A tryptophan on one of the target's strands is the landmark of this site, which also takes in a neighbouring loop and a largely polar helical surface. The target was an NTF2-related export protein from Percomorphaceae, possibly a single domain of it, and the binder was a nanobody of 123 residues.

Target sequence: MSDQEKMLVSLAESFVQEYYNQFDNTNRMGLSNLYSFDACLTWEGSPFQGKEAIAGKLVNLPFKRIKHIITKQDFQPTVDGCVLIMVFGQLQIDDERPMPFHQVFMLKFQNGGWACTNDVFRLGLHNIPV

Starting nanobody: DVQLVESGGGLVQPGGSLRLSCAASGFTFSNYAMGWFRQAPGKEREFIGAISGSAGNTFYAISEKGRFTISRDNSKNTLYLQMNSLRPEDTAVYYCAKVKNFLNYNTDNADYWGQGTLVTVSS

The two are predicted to dock like this:
Amino acid sequence: MSDQEKMLVSLAESFVQEYYNQFDNTNRMGLSNLYSFDACLTWEGSPFQGKEAIAGKLVNLPFKRIKHIITKQDFQPTVDGCVLIMVFGQLQIDDERPMPFHQVFMLKFQNGGWACTNDVFRLGLHNIPV
Amino acid sequence: DVQLVESGGGLVQPGGSLRLSCAASGFTFSNYAMGWFRQAPGKEREFIGAISGSAGNTFYAISEKGRFTISRDNSKNTLYLQMNSLRPEDTAVYYCAKVKNFLNYNTDNADYWGQGTLVTVSS
């Protein structure tokens, strides 16, 4: 792996760790600062366009405690210099049983910084009618 | 009110080391990313690196090349910059900042700045 690719993977690892730390432990409203202005979140199939709509969705999630437990993550530098991130893990909400989840992020360098431009979140529930 | 106070600057010989501190108050320190910047005479303020909130993830400008290390002690509300193998071109006023995105190196990413501490690297 080239030095450039190693740098991209390292910053993507740092992004994921910070994202879930802010989400779970500290400042969920501050997550908006990790998204680009025109970012899009798809949460369980519902789209939220722009960092303000995304922040509103995340702040209003109905739980008191949450923990993301990462099982695996993959980092793929793109030909356009972005980083595609796949996170696979378990989600613990309040005192309920952990549920599997998958989340995809795209990181892009814009305006002197890295930010998430695309975010797709799914619970890994396989018994849902198709 | 947010206050950031840098200390630890001074005169040091080339090849020497220095540790800067930034005492923070007026906000929940562990919730926010912090950064270090510097401004050499006649130059624009430049990003050195940043560190995320309680998780402590770091992001450095490529130019620093491992000579500088950012750390924080959330129990003391203090940000640190360890500088090793100092060179005359490291002479600058060093600023700590409270930053929005620890992966962004623009100065407009900073919400608040300290007053700065002068580091002079000279024989």

All the structures and changes in binding described here were computed, and none was measured. Residues are numbered sequentially along each chain, without an antibody numbering scheme.

In the starting model, the nanobody's CDR2 lay against the target's helical residues Ser14, Gln17, Glu18 and Asn21. CDR3 reached from that helix to the target's Asn33 and ran along the stretch from Phe109 to Trp114, pairing backbone to backbone with Gly112 and Trp114.

The first design changed leucine 103 to phenylalanine in CDR3. The leucine had rested against the target's Phe15 and Trp114, with a main-chain hydrogen bond to the latter. Predicted affinity decreased sharply, and the nanobody could no longer be placed with confidence. There may be too little room for another ring beside those aromatic side chains.

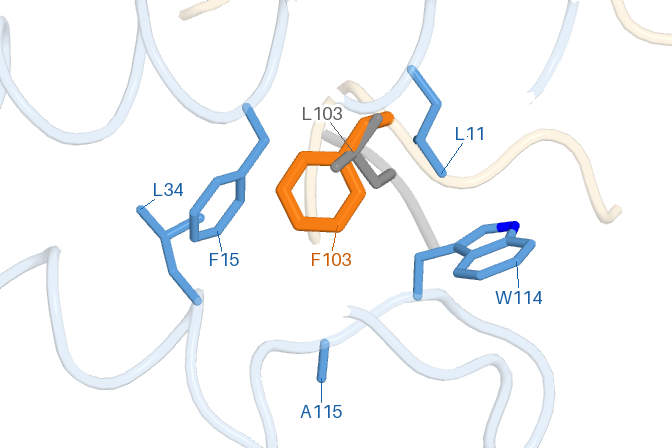
Leucine 103 to phenylalanine, with the old side chain in gray, the new one in orange, and the target's Leu11, Phe15, Leu34, Trp114 and Ala115 in blue. Each close-up shows one of several predicted models, with close polar atoms joined by dashes; some don't hold up in repeat predictions, and the text doesn't count them.

In CDR2, the next substitution was serine 52 to lysine. The serine had sat against the target's Glu18 and hydrogen-bonded to it. This design ranked far worse than the start and gave no reliable binding geometry. Although lysine complements glutamate in charge, it was probably too long for a place where a short hydroxyl already reached its partner.

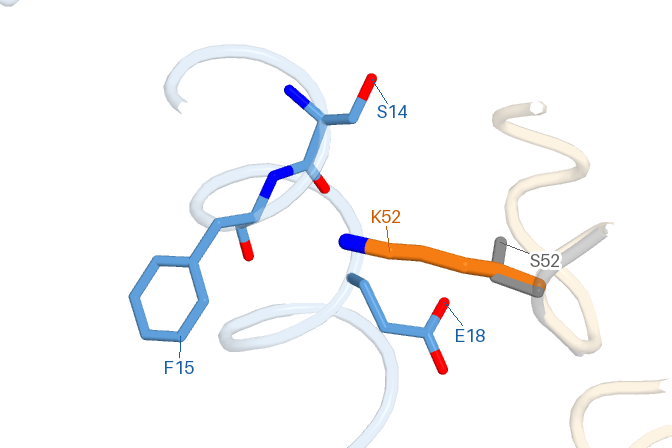
Serine 52 to lysine, laid onto the earlier design's pose, with the target's Ser14, Phe15 and Glu18.

Asparagine 57 to threonine altered a CDR2 residue that hydrogen-bonded to the backbone of the target's Ser14 and touched both Ser14 and Gln17. The design scored far below the start, and its placement was uncertain. A shorter side chain that branches near the backbone may have fitted poorly against the helix.

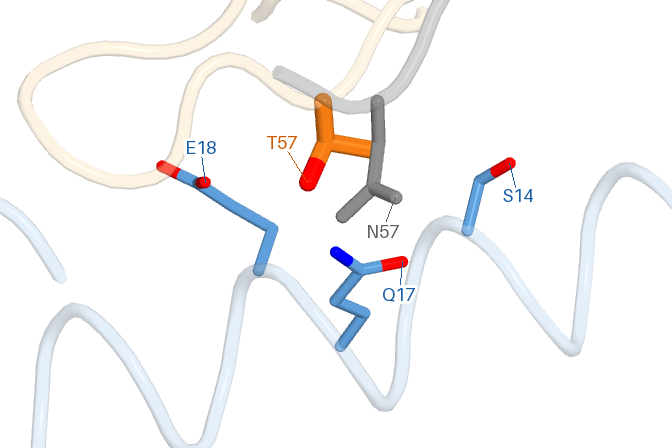
Asparagine 57 to threonine, beside the target's Ser14, Gln17 and Glu18.

Two CDR3 substitutions then came together, phenylalanine 102 to glutamine and tyrosine 105 to serine. Phe102 had leaned on the target's Ser14 and Glu18, while Tyr105 had met Phe109 and Gly112 and paired with the Gly112 backbone. Predicted affinity fell far below that of the start, with no dependable complex to inspect. Lost aromatic surface is a plausible cause, but neither substitution can be singled out.

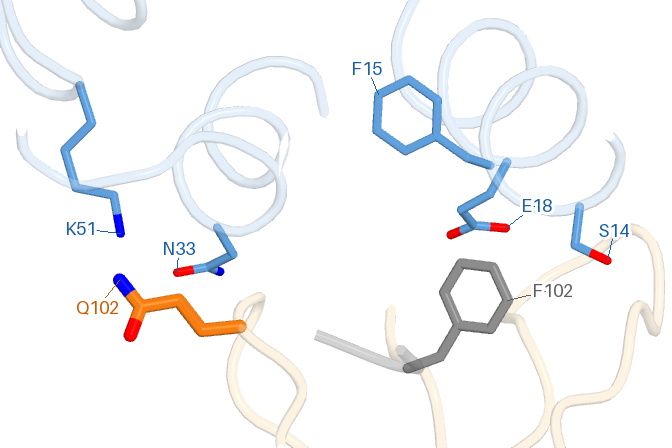
Phenylalanine 102 to glutamine, laid onto the earlier design's pose, with the target's Ser14, Phe15, Glu18, Asn33 and Lys51.

Leucine 103 to isoleucine revisited the contact with the target's Phe15 and Trp114. It ranked far worse than the start, and the model settled on no convincing arrangement. Since both an isomer and the larger phenylalanine fared badly, this position seemed to depend on leucine's shape as well as its hydrophobicity.

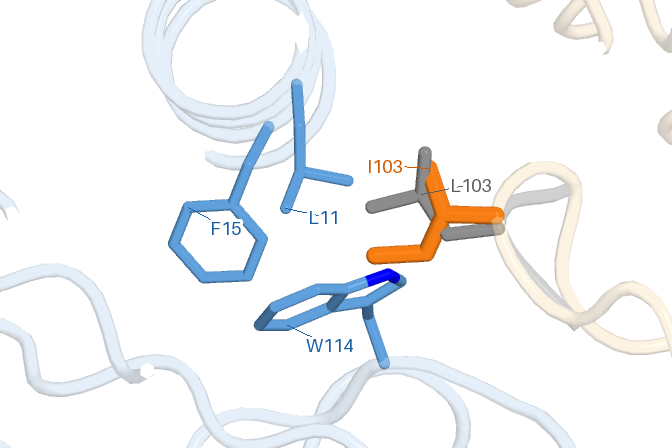
Leucine 103 to isoleucine, among the target's Leu11, Phe15 and Trp114.

The next design changed alanine 55 to leucine in CDR2, where the methyl group had touched only the target's Asn21. Predicted affinity increased greatly, and this became the best design so far. Leu55 reached Gln17 as well as Asn21, a helical turn apart, and probably helped by covering the carbon portions of those polar side chains. Elsewhere, the nanobody's Asn31 gained contact with the target's Thr26, and its Asn57 no longer lay against Gln17, although it hydrogen-bonded to that residue.

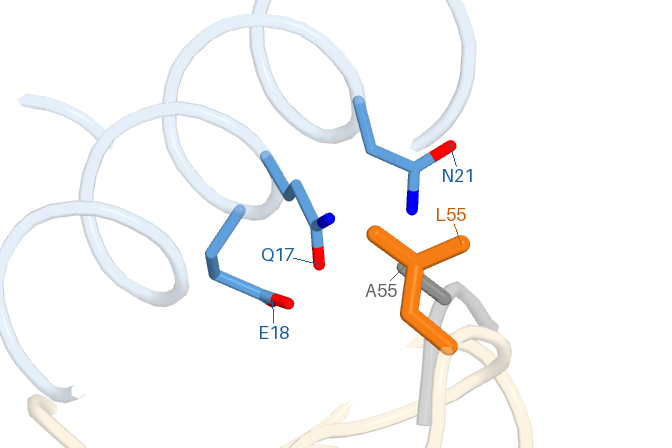
Alanine 55 to leucine, facing the target's Gln17, Glu18 and Asn21.

On that new background, leucine 55 to glycine was combined with asparagine 57 to leucine. Leu55 had covered the target's Gln17 and Asn21, and Asn57 had touched Ser14 and hydrogen-bonded to Gln17. The pair scored far below the best design so far and yielded no trustworthy complex. Glycine would remove the side-chain contact and might loosen the loop, though this design alone could not separate the two substitutions.

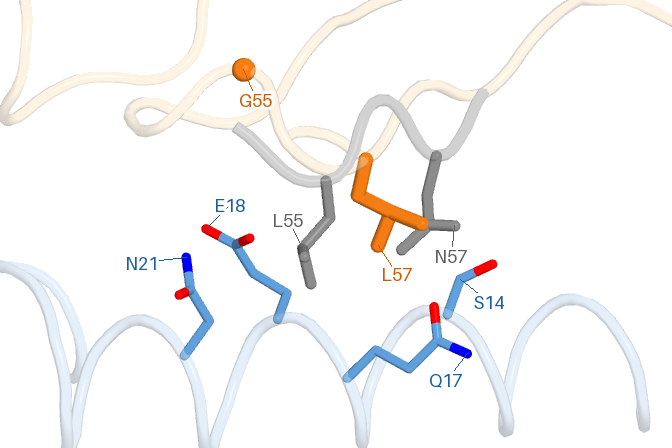
Leucine 55 to glycine and asparagine 57 to leucine, with the target's Ser14, Gln17, Glu18 and Asn21.

Asparagine 57 to leucine was then made alone, keeping Leu55 and replacing the amide that met the target's Ser14 and Gln17. Predicted affinity was essentially unchanged, and Asn57 was retained. The new leucine lay across Ser14, Gln17 and Glu18, so broader contact may have offset the lost hydrogen bond in this setting. That pointed to Gly55, alone or in combination, as the source of the preceding loss.

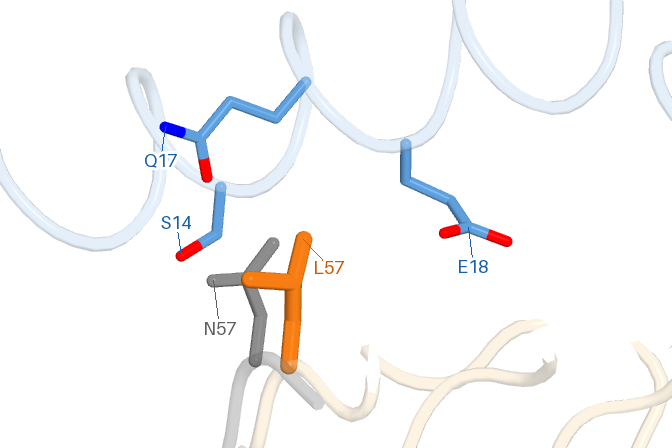
Asparagine 57 to leucine, against the target's Ser14, Gln17 and Glu18.

Back in CDR3, lysine 100 to alanine shortened a side chain that rested on the target's Asn33. The design ranked worse than the best so far. Alanine still touched Asn33, so the identity of the partner did not explain the decrease. Lysine's length or charge may have contributed something a methyl group could not.

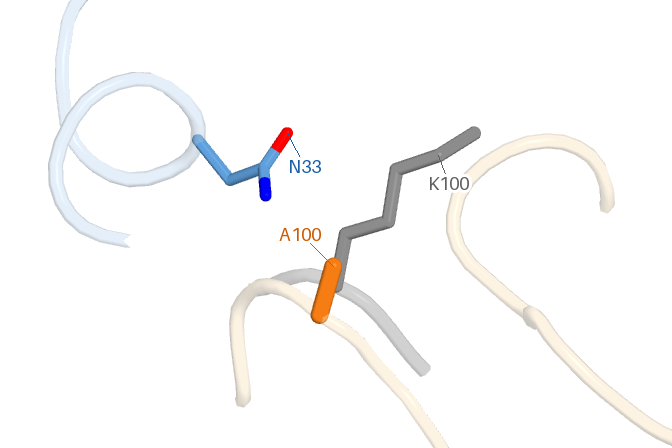
Lysine 100 to alanine, next to the target's Asn33.

Lysine 100 to serine put a small polar residue at the same contact with the target's Asn33. Here predicted affinity decreased steeply against the best design so far. Serine kept the contact, and the nanobody's Asn101 also settled against Asn33, which leaves the size of the loss unexplained. Both replacements were at least consistent with a preference for a long or positively charged side chain.

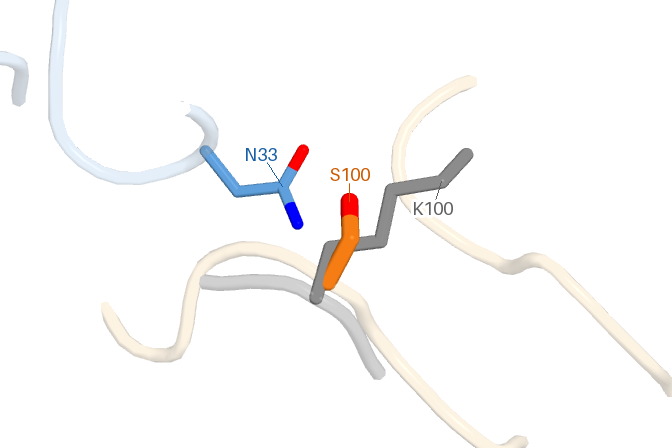
Lysine 100 to serine, next to the target's Asn33.

Asparagine 57 to serine trimmed the CDR2 residue that touched the target's Ser14 and hydrogen-bonded to Gln17. It scored below the best design so far. The serine only grazed Ser14 and made no bond to Gln17, suggesting that it was too short to span the gap.

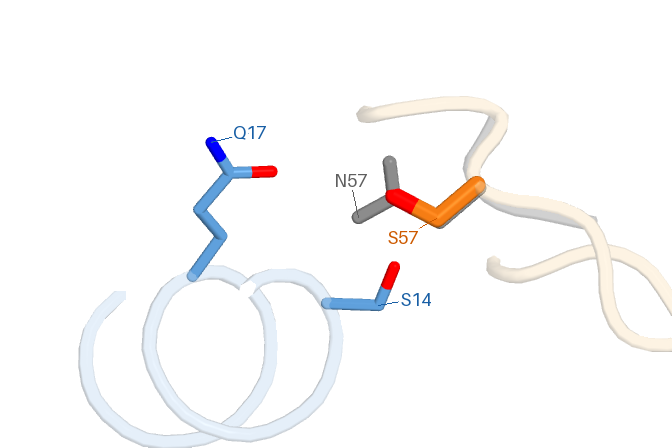
Asparagine 57 to serine, with the target's Ser14 and Gln17.

Phenylalanine 102 to tryptophan enlarged the CDR3 ring that lay on the target's Ser14 and Glu18. This design ranked better, and Trp102 was carried forward with Leu55. The indole kept those partners and also reached the target's Phe15 and Leu34, probably burying more hydrophobic surface. The gain came even though the nanobody's Asn57 lost its hydrogen bond to Gln17 and its Leu103 lost contact with Phe15.

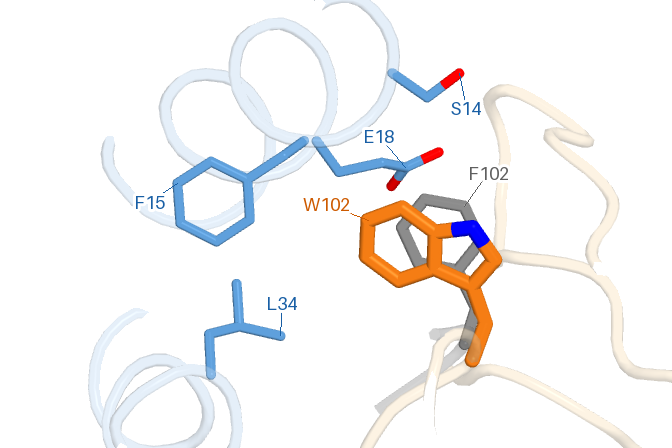
Phenylalanine 102 to tryptophan, among the target's Ser14, Phe15, Glu18 and Leu34.

The following design paired leucine 55 to tyrosine with tyrosine 105 to histidine. Leu55 by then touched the target's Gln17, Glu18 and Asn21, while Tyr105 lay against Phe109 and Gly112 and paired with the Gly112 backbone. Predicted affinity increased, and both substitutions entered the best design so far. Tyr55 covered the same helical residues as leucine, and the nanobody's Asn57 regained its bond to Gln17. His105 gave up Phe109 but kept the Gly112 interactions, with further hydrogen bonding to that backbone. Either the broad ring on the helix or the new polar contact could have been responsible.

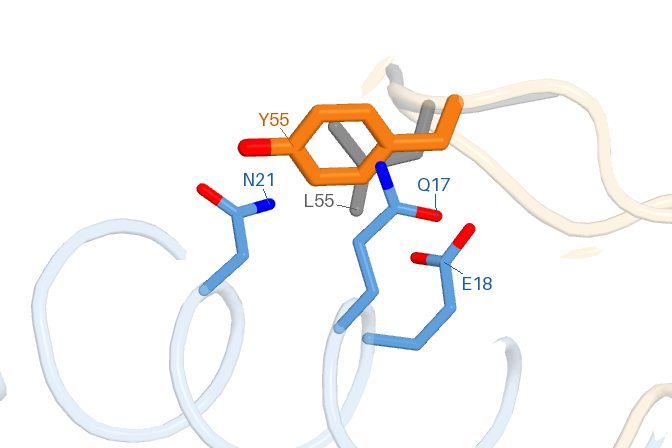
Leucine 55 to tyrosine, over the target's Gln17, Glu18 and Asn21.

Asparagine 57 to leucine was tried again in this background, where the asparagine touched the target's Ser14 and hydrogen-bonded to Gln17 and Glu18. The design ranked far worse than the best so far, and its binding mode was unresolved. A substitution that had been neutral was now costly, perhaps because the amide had taken on a larger polar role, or because Tyr55 and Trp102 left less room for leucine.

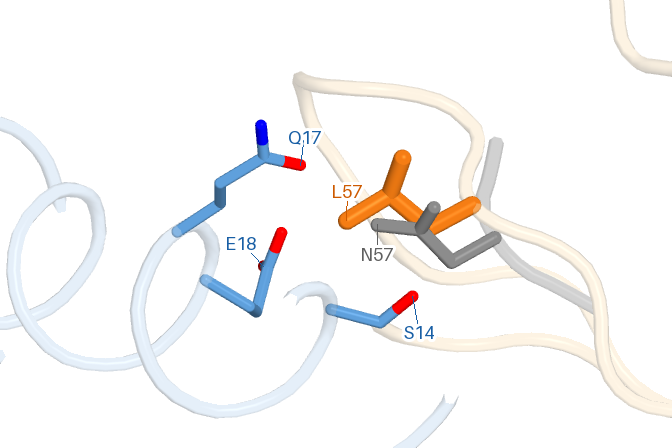
Asparagine 57 to leucine, shown with the target's Ser14, Gln17 and Glu18.

Histidine 105 to tyrosine restored the original residue where histidine had touched and hydrogen-bonded to the target's Gly112. It scored about level with the best design so far, so His105 stayed. Tyrosine recovered Phe109 and kept the main-chain pairing with Gly112, but lacked histidine's additional bond, apparently an even trade. This implied that Tyr55 had supplied most of the gain when the two positions changed together.

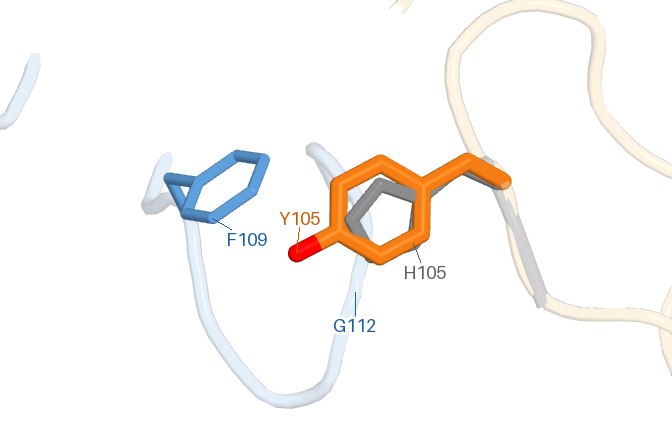
Histidine 105 to tyrosine, beside the target's Phe109 and Gly112.

The best design overall carried alanine 55 to tyrosine, phenylalanine 102 to tryptophan and tyrosine 105 to histidine. It ranked far better than the start, and its interface was predicted with confidence.

Final nanobody: DVQLVESGGGLVQPGGSLRLSCAASGFTFSNYAMGWFRQAPGKEREFIGAISGSYGNTFYAISEKGRFTISRDNSKNTLYLQMNSLRPEDTAVYYCAKVKNWLNHNTDNADYWGQGTLVTVSS

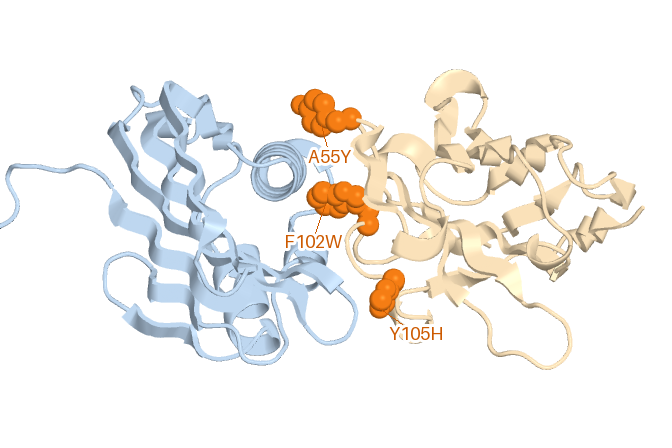
The whole final complex, with the target in pale blue, the nanobody in pale orange and the side chains that differ from the start as orange spheres.

Taken together, the predictions favored a binder that covered the target's helix with large side chains while keeping its backbone paired with Gly112 and Trp114. At nanobody position 55 that meant leucine or, apparently better, tyrosine over the target's Gln17, Glu18 and Asn21. At 102 it meant tryptophan against Ser14, Phe15 and Glu18. Around these, the models favored keeping the nanobody's Leu103 against the target's Trp114, its small Ser52 bonded to Glu18, its Asn57 bonded to Gln17 and Glu18, and its long Lys100 beside Asn33. Position 105 accepted either histidine or tyrosine.

The predictions argued against phenylalanine or isoleucine at 103, lysine at 52, small residues at 100, and serine or threonine at 57. They also disfavored removing the rings at 102 and 105 together, and pairing glycine at 55 with leucine at 57. Leucine at 57 was tolerated with Leu55 alone but not in the final background, so a substitution that looks neutral needs checking again once its neighbours change.